The target was a fungal BolA-like protein, or possibly one domain of it: MPVSKQLLESLLTEKLSPSHLEVIDTSNGCGQSFDVLVVSSLFEGKSVLQRHRLVNEAAKAEIAEIHAFSQKTYTPEQWRVMVEKQAAQESDQP

The starting binder was a nanobody (VHH) of 122 residues: AVQLQASGGGFVQPGGSLRLSCAASGFTGRTVSWNWFRQAPGKEREFVSEIYEGGGTTYYADSVKGRFTISRDNSKNTVYLQMNSLRAEDTATYYCAKITITPRSWKAFRYWGQGTQVTVSS

Predicted structure:
């Protein structure tokens, strides 16, 4: 049975208590490929590798069934900084 | 056009309270969070508080924890900042901001409102 976007959202929400979560099925709804973005305070003080392990453990069985899985992990502060950098690029408009 | 209008500022004695409001209009894209920032004369703008749209998770700068409470009313597209136990160092122009994201590209945008002045003086 293919992994659903909703299942991943539920698992990641339960385990990581994200402040913000984006899950995108990059296989046009086939459940074979996903990109995720997770903003969580649980990532504070953790390396990128440690954060990725937390995400992988949260949906271990499901990720094992997915052909491709990529992730971006941020603390809330890192997220705000990243948004500020993007806003500076975008705000060249009047 | 995208607009954020902050209001509710004023003059208050130390120990007093104020409630700021920020109403949003004209936004497209998915809301990620609402922020409050403040800027005192001669200082850089600093983070005060944030509330995330999903789940309602909140964050506060250490200097305001326990005294300020951020909340939102999605039916009114408005965010609030309840400020209690105000101190002279809280004197600043307070700005609200809203962060949106485009789902596929994950491009994020932060939109700033016009500020409202809070002055805490005896």
């Amino acid at each position: 049975m293919p992994v659903s976007k909703q299942l991943l959202e539920s698992l990641l929400t339960e385990k990581l208590s994200p402040s913000h979560l984006e899950v995108i099925d990059t296989s046009n709804g086939c459940g074979q490929s996903f990109d995720v973005l997770v903003v969580s305070s649980l990532f504070e003080g953790k390396s990128v590798l440690q954060r990725h392990r937390l995400v992988n453990e949260a949906a271990k069985a499901e990720i094992a069934e997915i052909h491709a899985f990529s992730q971006k992990t941020y603390t809330p502060e890192q997220w705000r900084v990243m948004v500020e950098k993007q806003a500076a690029q975008e705000s060249d408009q009047p | 056009a995208v607009q954020l209008q902050a209001s509710g500022g004023g003059f208050v004695q130390p120990g007093g309270s104020l409630r700021l409001s920020c109403a949003a209009s004209g936004f497209t894209g998915r809301t990620v969070s609402w922020n409050w920032f403040r800027q005192a004369p001669g200082k850089e703008r600093e983070f005060v508080s944030e509330i995330y749209e999903g789940g309602g998770t909140t964050y506060y700068a250490d200097s305001v924890k326990g005294r300020f409470t951020i909340s939102r009313d999605n039916s009114k597209n408005t965010v609030y900042l309840q400020m209690n136990s105000l101190r002279a160092e809280d004197t600043a122009t307070y700005y609200c901001a809203k962060i949106t994201i485009t789902p596929r590209s994950w491009k994020a945008f932060r939109y700033w409102g016009q500020g409202t002045q809070v002055t805490v003086s005896s």

The site spanned target strands and a neighbouring helix. On the strands, binder Arg30 in the first recognition loop (CDR1) paired with target Glu22, CDR2 tyrosines met target Ser19 and His20, and Trp106 of CDR3 covered a patch around target Ile24 and Leu37. The helix offered nonpolar Trp79 and Val83, together with charged Arg80 and Glu84.

Residues are numbered sequentially along each chain, without an antibody numbering scheme. All structures and binding effects described here were computed rather than measured. Each variant was compared with its parent sequence, the best design up to that point.

## Variant 1: Tyr52Arg

The CDR2 substitution Tyr52Arg reduced predicted binding. The tyrosine had rested against target Ser19 and His20, whereas the arginine variant could not be placed reliably on the target. A flexible, charged chain was probably a poor replacement for a flat ring, and tyrosine was retained.

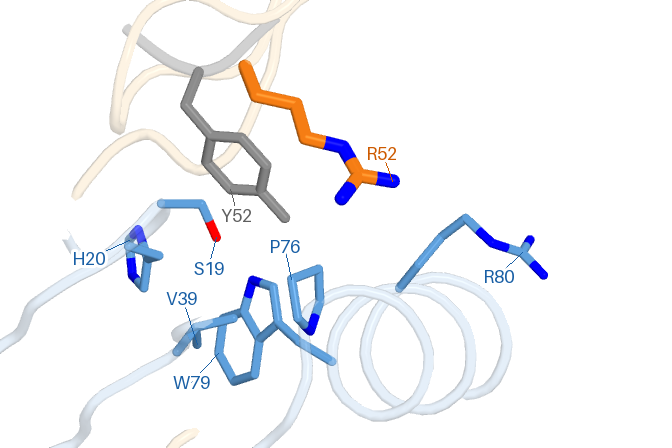
Tyr52Arg, with the old side chain in gray, the new one in orange and target residues, including Ser19, His20 and Trp79, in blue. The close-ups each come from a single predicted structure, whose polar contacts are dashed; the text counts only contacts that most of the models share.

## Variant 2: Ala108Ile

Ala108Ile, in CDR3, improved predicted binding and was carried forward. Alanine had touched target Trp79 and Val83, and isoleucine reached Met82 as well. A backbone hydrogen bond to target Gln86 disappeared, as did the contact of binder Ile101 with target Trp79. Fuller coverage of the nonpolar helix face apparently outweighed these losses.

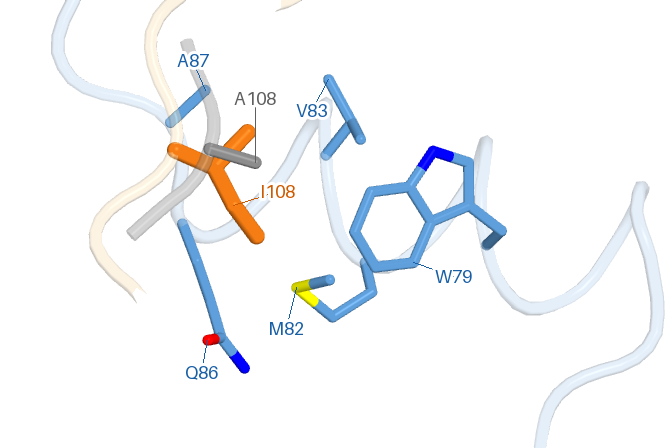
Ala108Ile beside target Trp79, Met82 and Val83.

## Variant 3: Ile108Val

With Ile108Val, predicted binding was essentially unchanged. Valine, one carbon smaller, still met target Trp79 and Val83 but exchanged Met82 for Gln86. Either branched side chain seemed sufficient, so the Met82 contact was probably dispensable. Isoleucine stayed in the parent sequence.

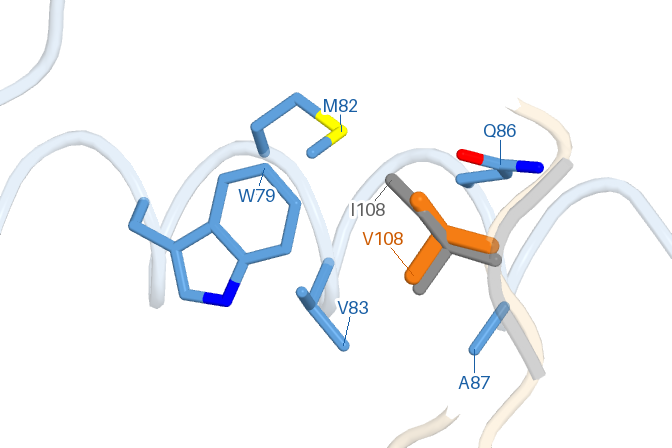
Ile108Val with target Trp79, Met82, Val83 and Gln86.

## Variant 4: Thr57His

The CDR2 variant Thr57His ranked better and became the parent sequence. Threonine had only grazed target Ser19, while histidine lay against it and formed a hydrogen bond. The longer reach and polar ring nitrogens of histidine plausibly suited this small polar residue.

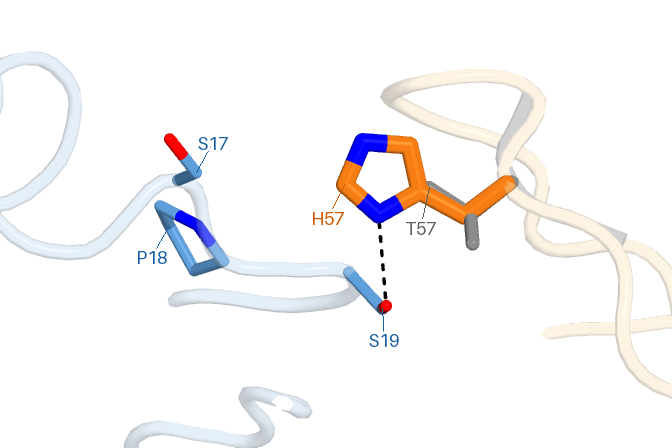
Thr57His near target Ser17, Pro18 and Ser19.

## Variant 5: His57Pro

His57Pro sharply reduced predicted binding and was discarded. Proline still touched target Ser19 but lost the hydrogen bond, and an added contact between binder Trp106 and target Lys72 did not compensate. Proline has no hydrogen-bond donor and restricts the backbone, so it may also have strained CDR2.

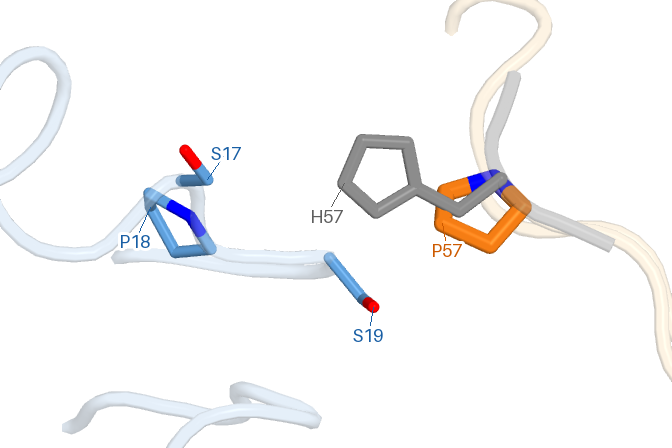
His57Pro near target Ser17, Pro18 and Ser19.

## Variant 6: His57Ile and Ile108Val

Combining His57Ile with Ile108Val gave a variant that ranked worse, and neither was kept. Binder Ile57 touched target Ser19 without hydrogen bonding. Binder Val108 retained target Trp79 and Val83 and added Gln86, but lost the contacts with Met82 and Ala87 and the backbone hydrogen bond to Ala88 that isoleucine made in this parent.

Gains elsewhere, including a salt bridge from binder Lys107 to target Glu90, were insufficient. Since Ile108Val alone had been neutral, the missing hydrogen bond at position 57 was the likelier cause.

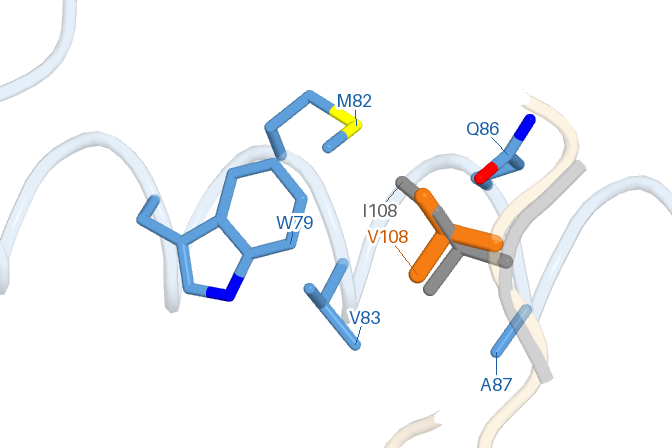
Ile108Val, one of the two substitutions, with target Trp79, Val83 and Gln86.

## Variant 7: Tyr111Trp

Tyr111Trp, in CDR3, ranked about level with the parent and was not adopted. Tyrosine had contacted and hydrogen-bonded to target Glu90. Tryptophan lay against target Gln93 instead, while binder Ile108 gained a backbone hydrogen bond to target Gln86. These changes may have balanced, or may simply have mattered little.

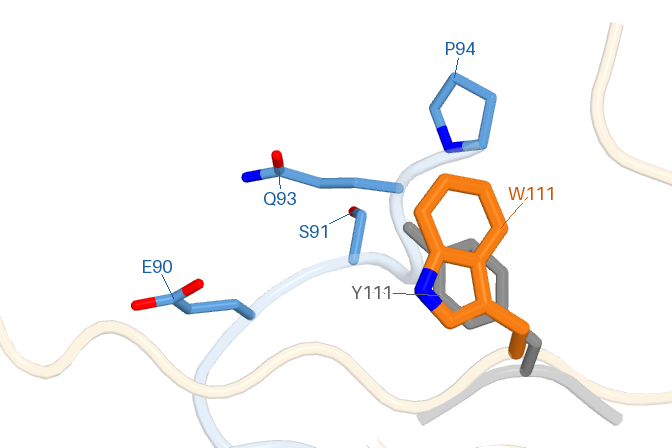
Tyr111Trp beside target Glu90 and Gln93.

## Variant 8: Ile108Phe

Predicted binding was greatly reduced by Ile108Phe, so isoleucine remained. The ring kept target Trp79 and Met82 and reached Leu37 and Gln86, but gave up Val83 and Ala87, and the backbone hydrogen bond moved from Ala88 to Gln86. Binder Arg30 also lost its packing against target Glu22, suggesting that the extra bulk had shifted the nanobody.

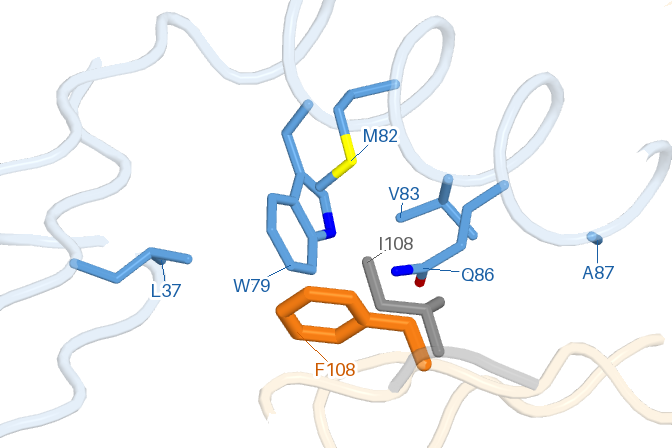
Ile108Phe among target Leu37, Trp79, Met82 and Val83.

## Variant 9: Tyr52His

Tyr52His ranked far worse and was rejected. In this parent, the tyrosine bridged target Ser19, His20, Val39 and Trp79, linking strands and helix. The histidine variant had no dependable modelled arrangement, so its contacts could not be compared. Together with Tyr52Arg, it implied a need for a larger, less polar ring.

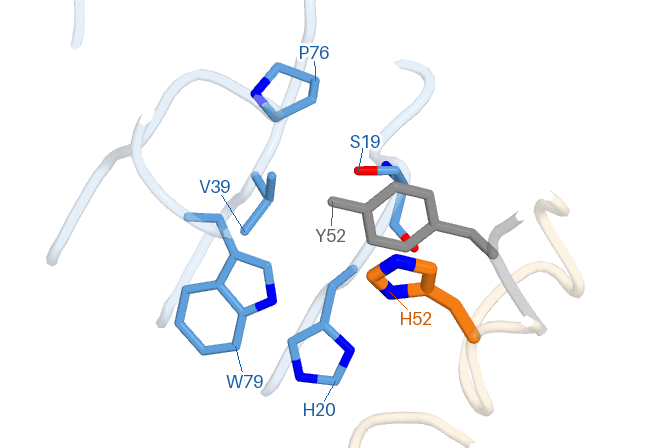
Tyr52His with target Ser19, His20, Val39 and Trp79.

## Variant 10: Tyr59Val

Tyr59Val, in CDR2, caused a large reduction in predicted binding and was dropped. Tyrosine had hydrogen-bonded to target Ser19 while leaning on Pro76. Valine, short and lacking a hydroxyl, only brushed target Pro76 and Arg80, and binder Glu50 lost its packing against that arginine. Both reach and hydrogen bonding probably mattered here.

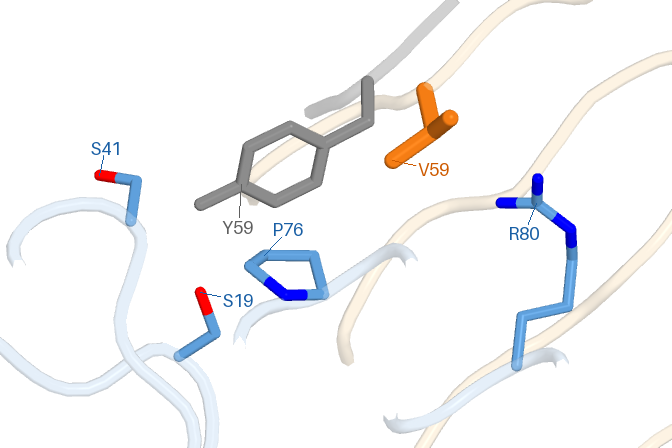
Tyr59Val near target Ser19, Pro76 and Arg80.

## Variant 11: Ile108Trp

The Ile108Trp variant ranked much worse, leaving the parent in place. Tryptophan touched target Leu37, Trp79, Met82, Val83 and Gln86, but lost Ala87 and the backbone bond to Ala88. Binder Tyr52 also separated from target Val39. As with phenylalanine, a large ring seemed to make local contacts at the expense of the overall fit.

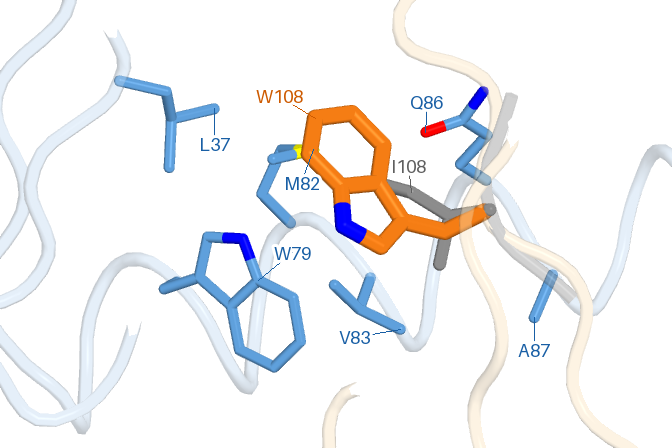
Ile108Trp among target Leu37, Trp79, Val83 and Gln86.

## Variant 12: Gly54Phe and Ile108Val

Together, Gly54Phe and Ile108Val improved predicted binding, and both entered the parent sequence. In CDR2, glycine had made no consistent contact, whereas phenylalanine spread across target Thr13, Pro18, Ser19, His20 and Leu21. Nearby, binder Gly55 gained a backbone-to-backbone hydrogen bond with target Ser19, and binder Tyr52 and His57 reached target Pro76 and Ser17, respectively.

Binder Val108 kept only target Trp79 and Val83. Because Ile108Val had been neutral in an earlier parent, the gain probably came from the new ring covering unused surface, although Gly54Phe was never tested alone.

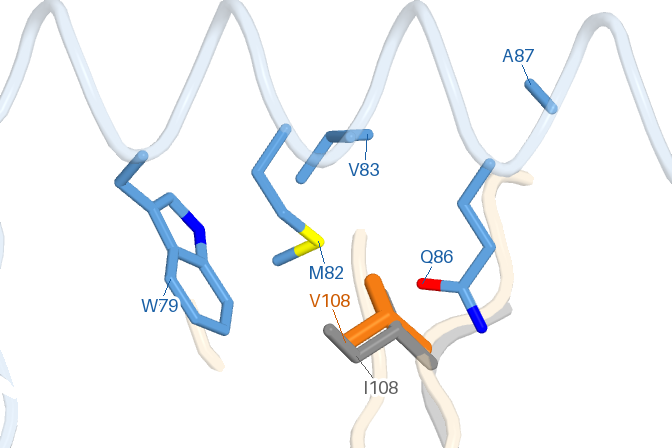
Ile108Val, one substitution of the pair, beside target Trp79 and Val83.

## Variant 13: Trp106Phe

Trp106Phe left predicted binding about the same, and tryptophan was retained. Both CDR3 rings contacted target Glu22, Ile24, Asp35, Val36, Leu37 and Lys72. A single ring appeared large enough to cover this strand surface.

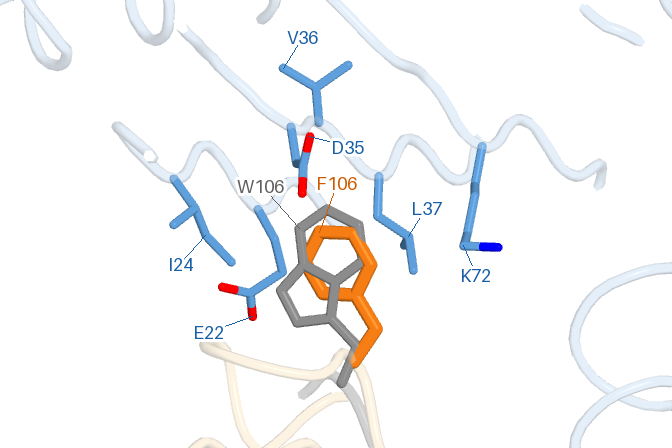
Trp106Phe with target Ile24, Leu37 and Lys72.

## Variant 14: Glu50Tyr

With Glu50Tyr in CDR2, the design ranked far worse and was set aside. Glutamate had formed a salt bridge with target Arg80, and no trustworthy placement emerged for the tyrosine variant. Loss of the charge pair was a likely cause, though crowding by the ring could also have contributed.

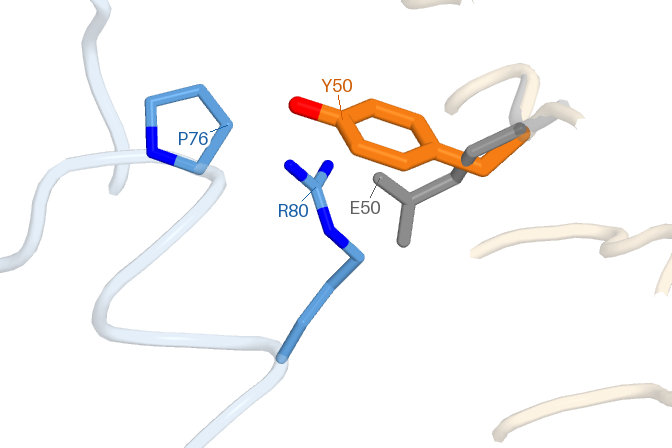
Glu50Tyr, laid onto the parent's pose, near target Pro76 and Arg80.

## Variant 15: Ile99Val

Ile99Val made no appreciable difference to predicted binding and was not carried forward. Both CDR3 side chains rested on target Val83, suggesting that isoleucine's extra carbon added little to this nonpolar contact.

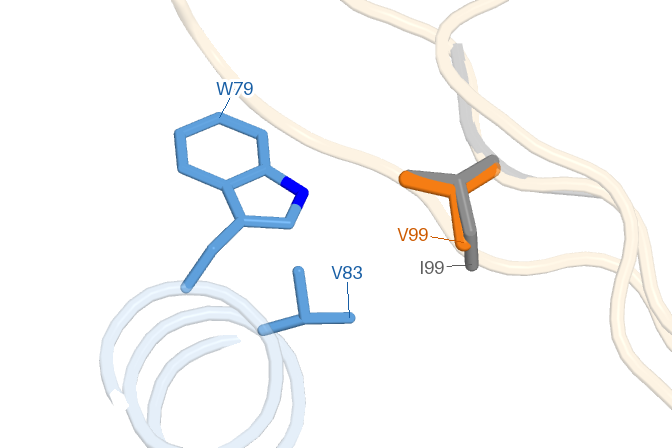
Ile99Val beside target Trp79 and Val83.

## Variant 16: Arg30Asn

Arg30Asn, in CDR1, reduced predicted binding, so arginine stayed. Its packing and salt bridge with target Glu22 gave way to a hydrogen bond. Binder His57 also lost target Ser17, and binder Trp106 lost target Val36. A short, neutral amide was apparently a poorer partner for the carboxylate than a long, positive side chain.

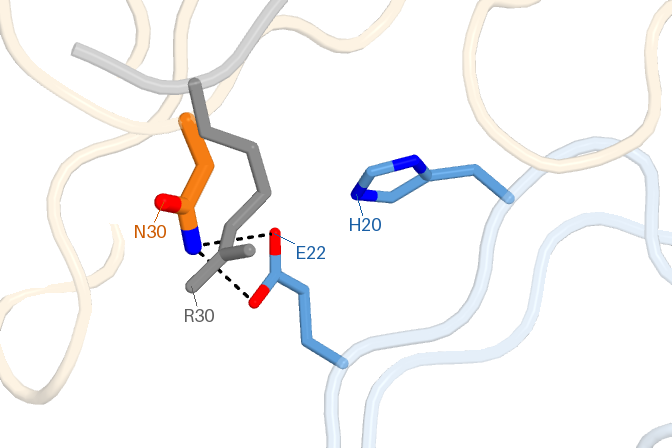
Arg30Asn near target His20 and Glu22.

## Variant 17: Trp106Phe and Phe109Tyr

The CDR3 pair Trp106Phe and Phe109Tyr left the ranking essentially unchanged, and the parent was kept. Phenylalanine at position 106 again reproduced tryptophan's contacts, while neither ring at position 109 engaged the target consistently. Binder His57 lost its contact with target Ser17 at no evident cost.

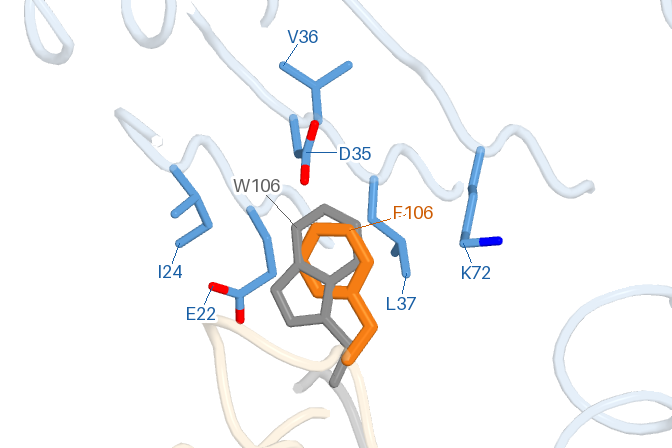
Trp106Phe, one of the paired substitutions, with target Glu22, Ile24 and Leu37.

## The resulting design

Variant 12 was the best overall, carrying Gly54Phe, Thr57His and Ala108Val relative to the start. It ranked far better than the starting nanobody, and its interface was predicted with confidence.

Its sequence was: AVQLQASGGGFVQPGGSLRLSCAASGFTGRTVSWNWFRQAPGKEREFVSEIYEFGGHTYYADSVKGRFTISRDNSKNTVYLQMNSLRAEDTATYYCAKITITPRSWKVFRYWGQGTQVTVSS

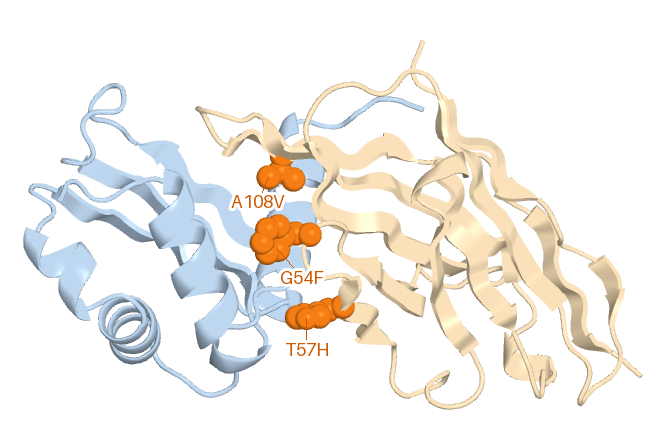
The whole final complex, with the target in pale blue, the binder in pale orange and side chains that differ from the start as orange spheres.

The predictions favored a binder whose CDR2 closely surrounded target Ser19 and His20. This meant tyrosine at binder position 52, hydrogen-bonding rings at 57 and 59, and probably phenylalanine at 54. They also favored complementary charges, with binder Arg30 facing target Glu22 and binder Glu50 facing target Arg80. Against target Trp79 and Val83, binder position 108 was best filled by isoleucine or valine, and either served at 99. Position 106 accepted tryptophan or phenylalanine, while the aromatic exchanges at 109 and 111 made little difference.

The choices to avoid, on these predictions, were large rings at 108, arginine or histidine at 52, nonpolar side chains at 57 or 59 that could not hydrogen-bond to target Ser19, and neutral replacements for the charges at 30 and 50.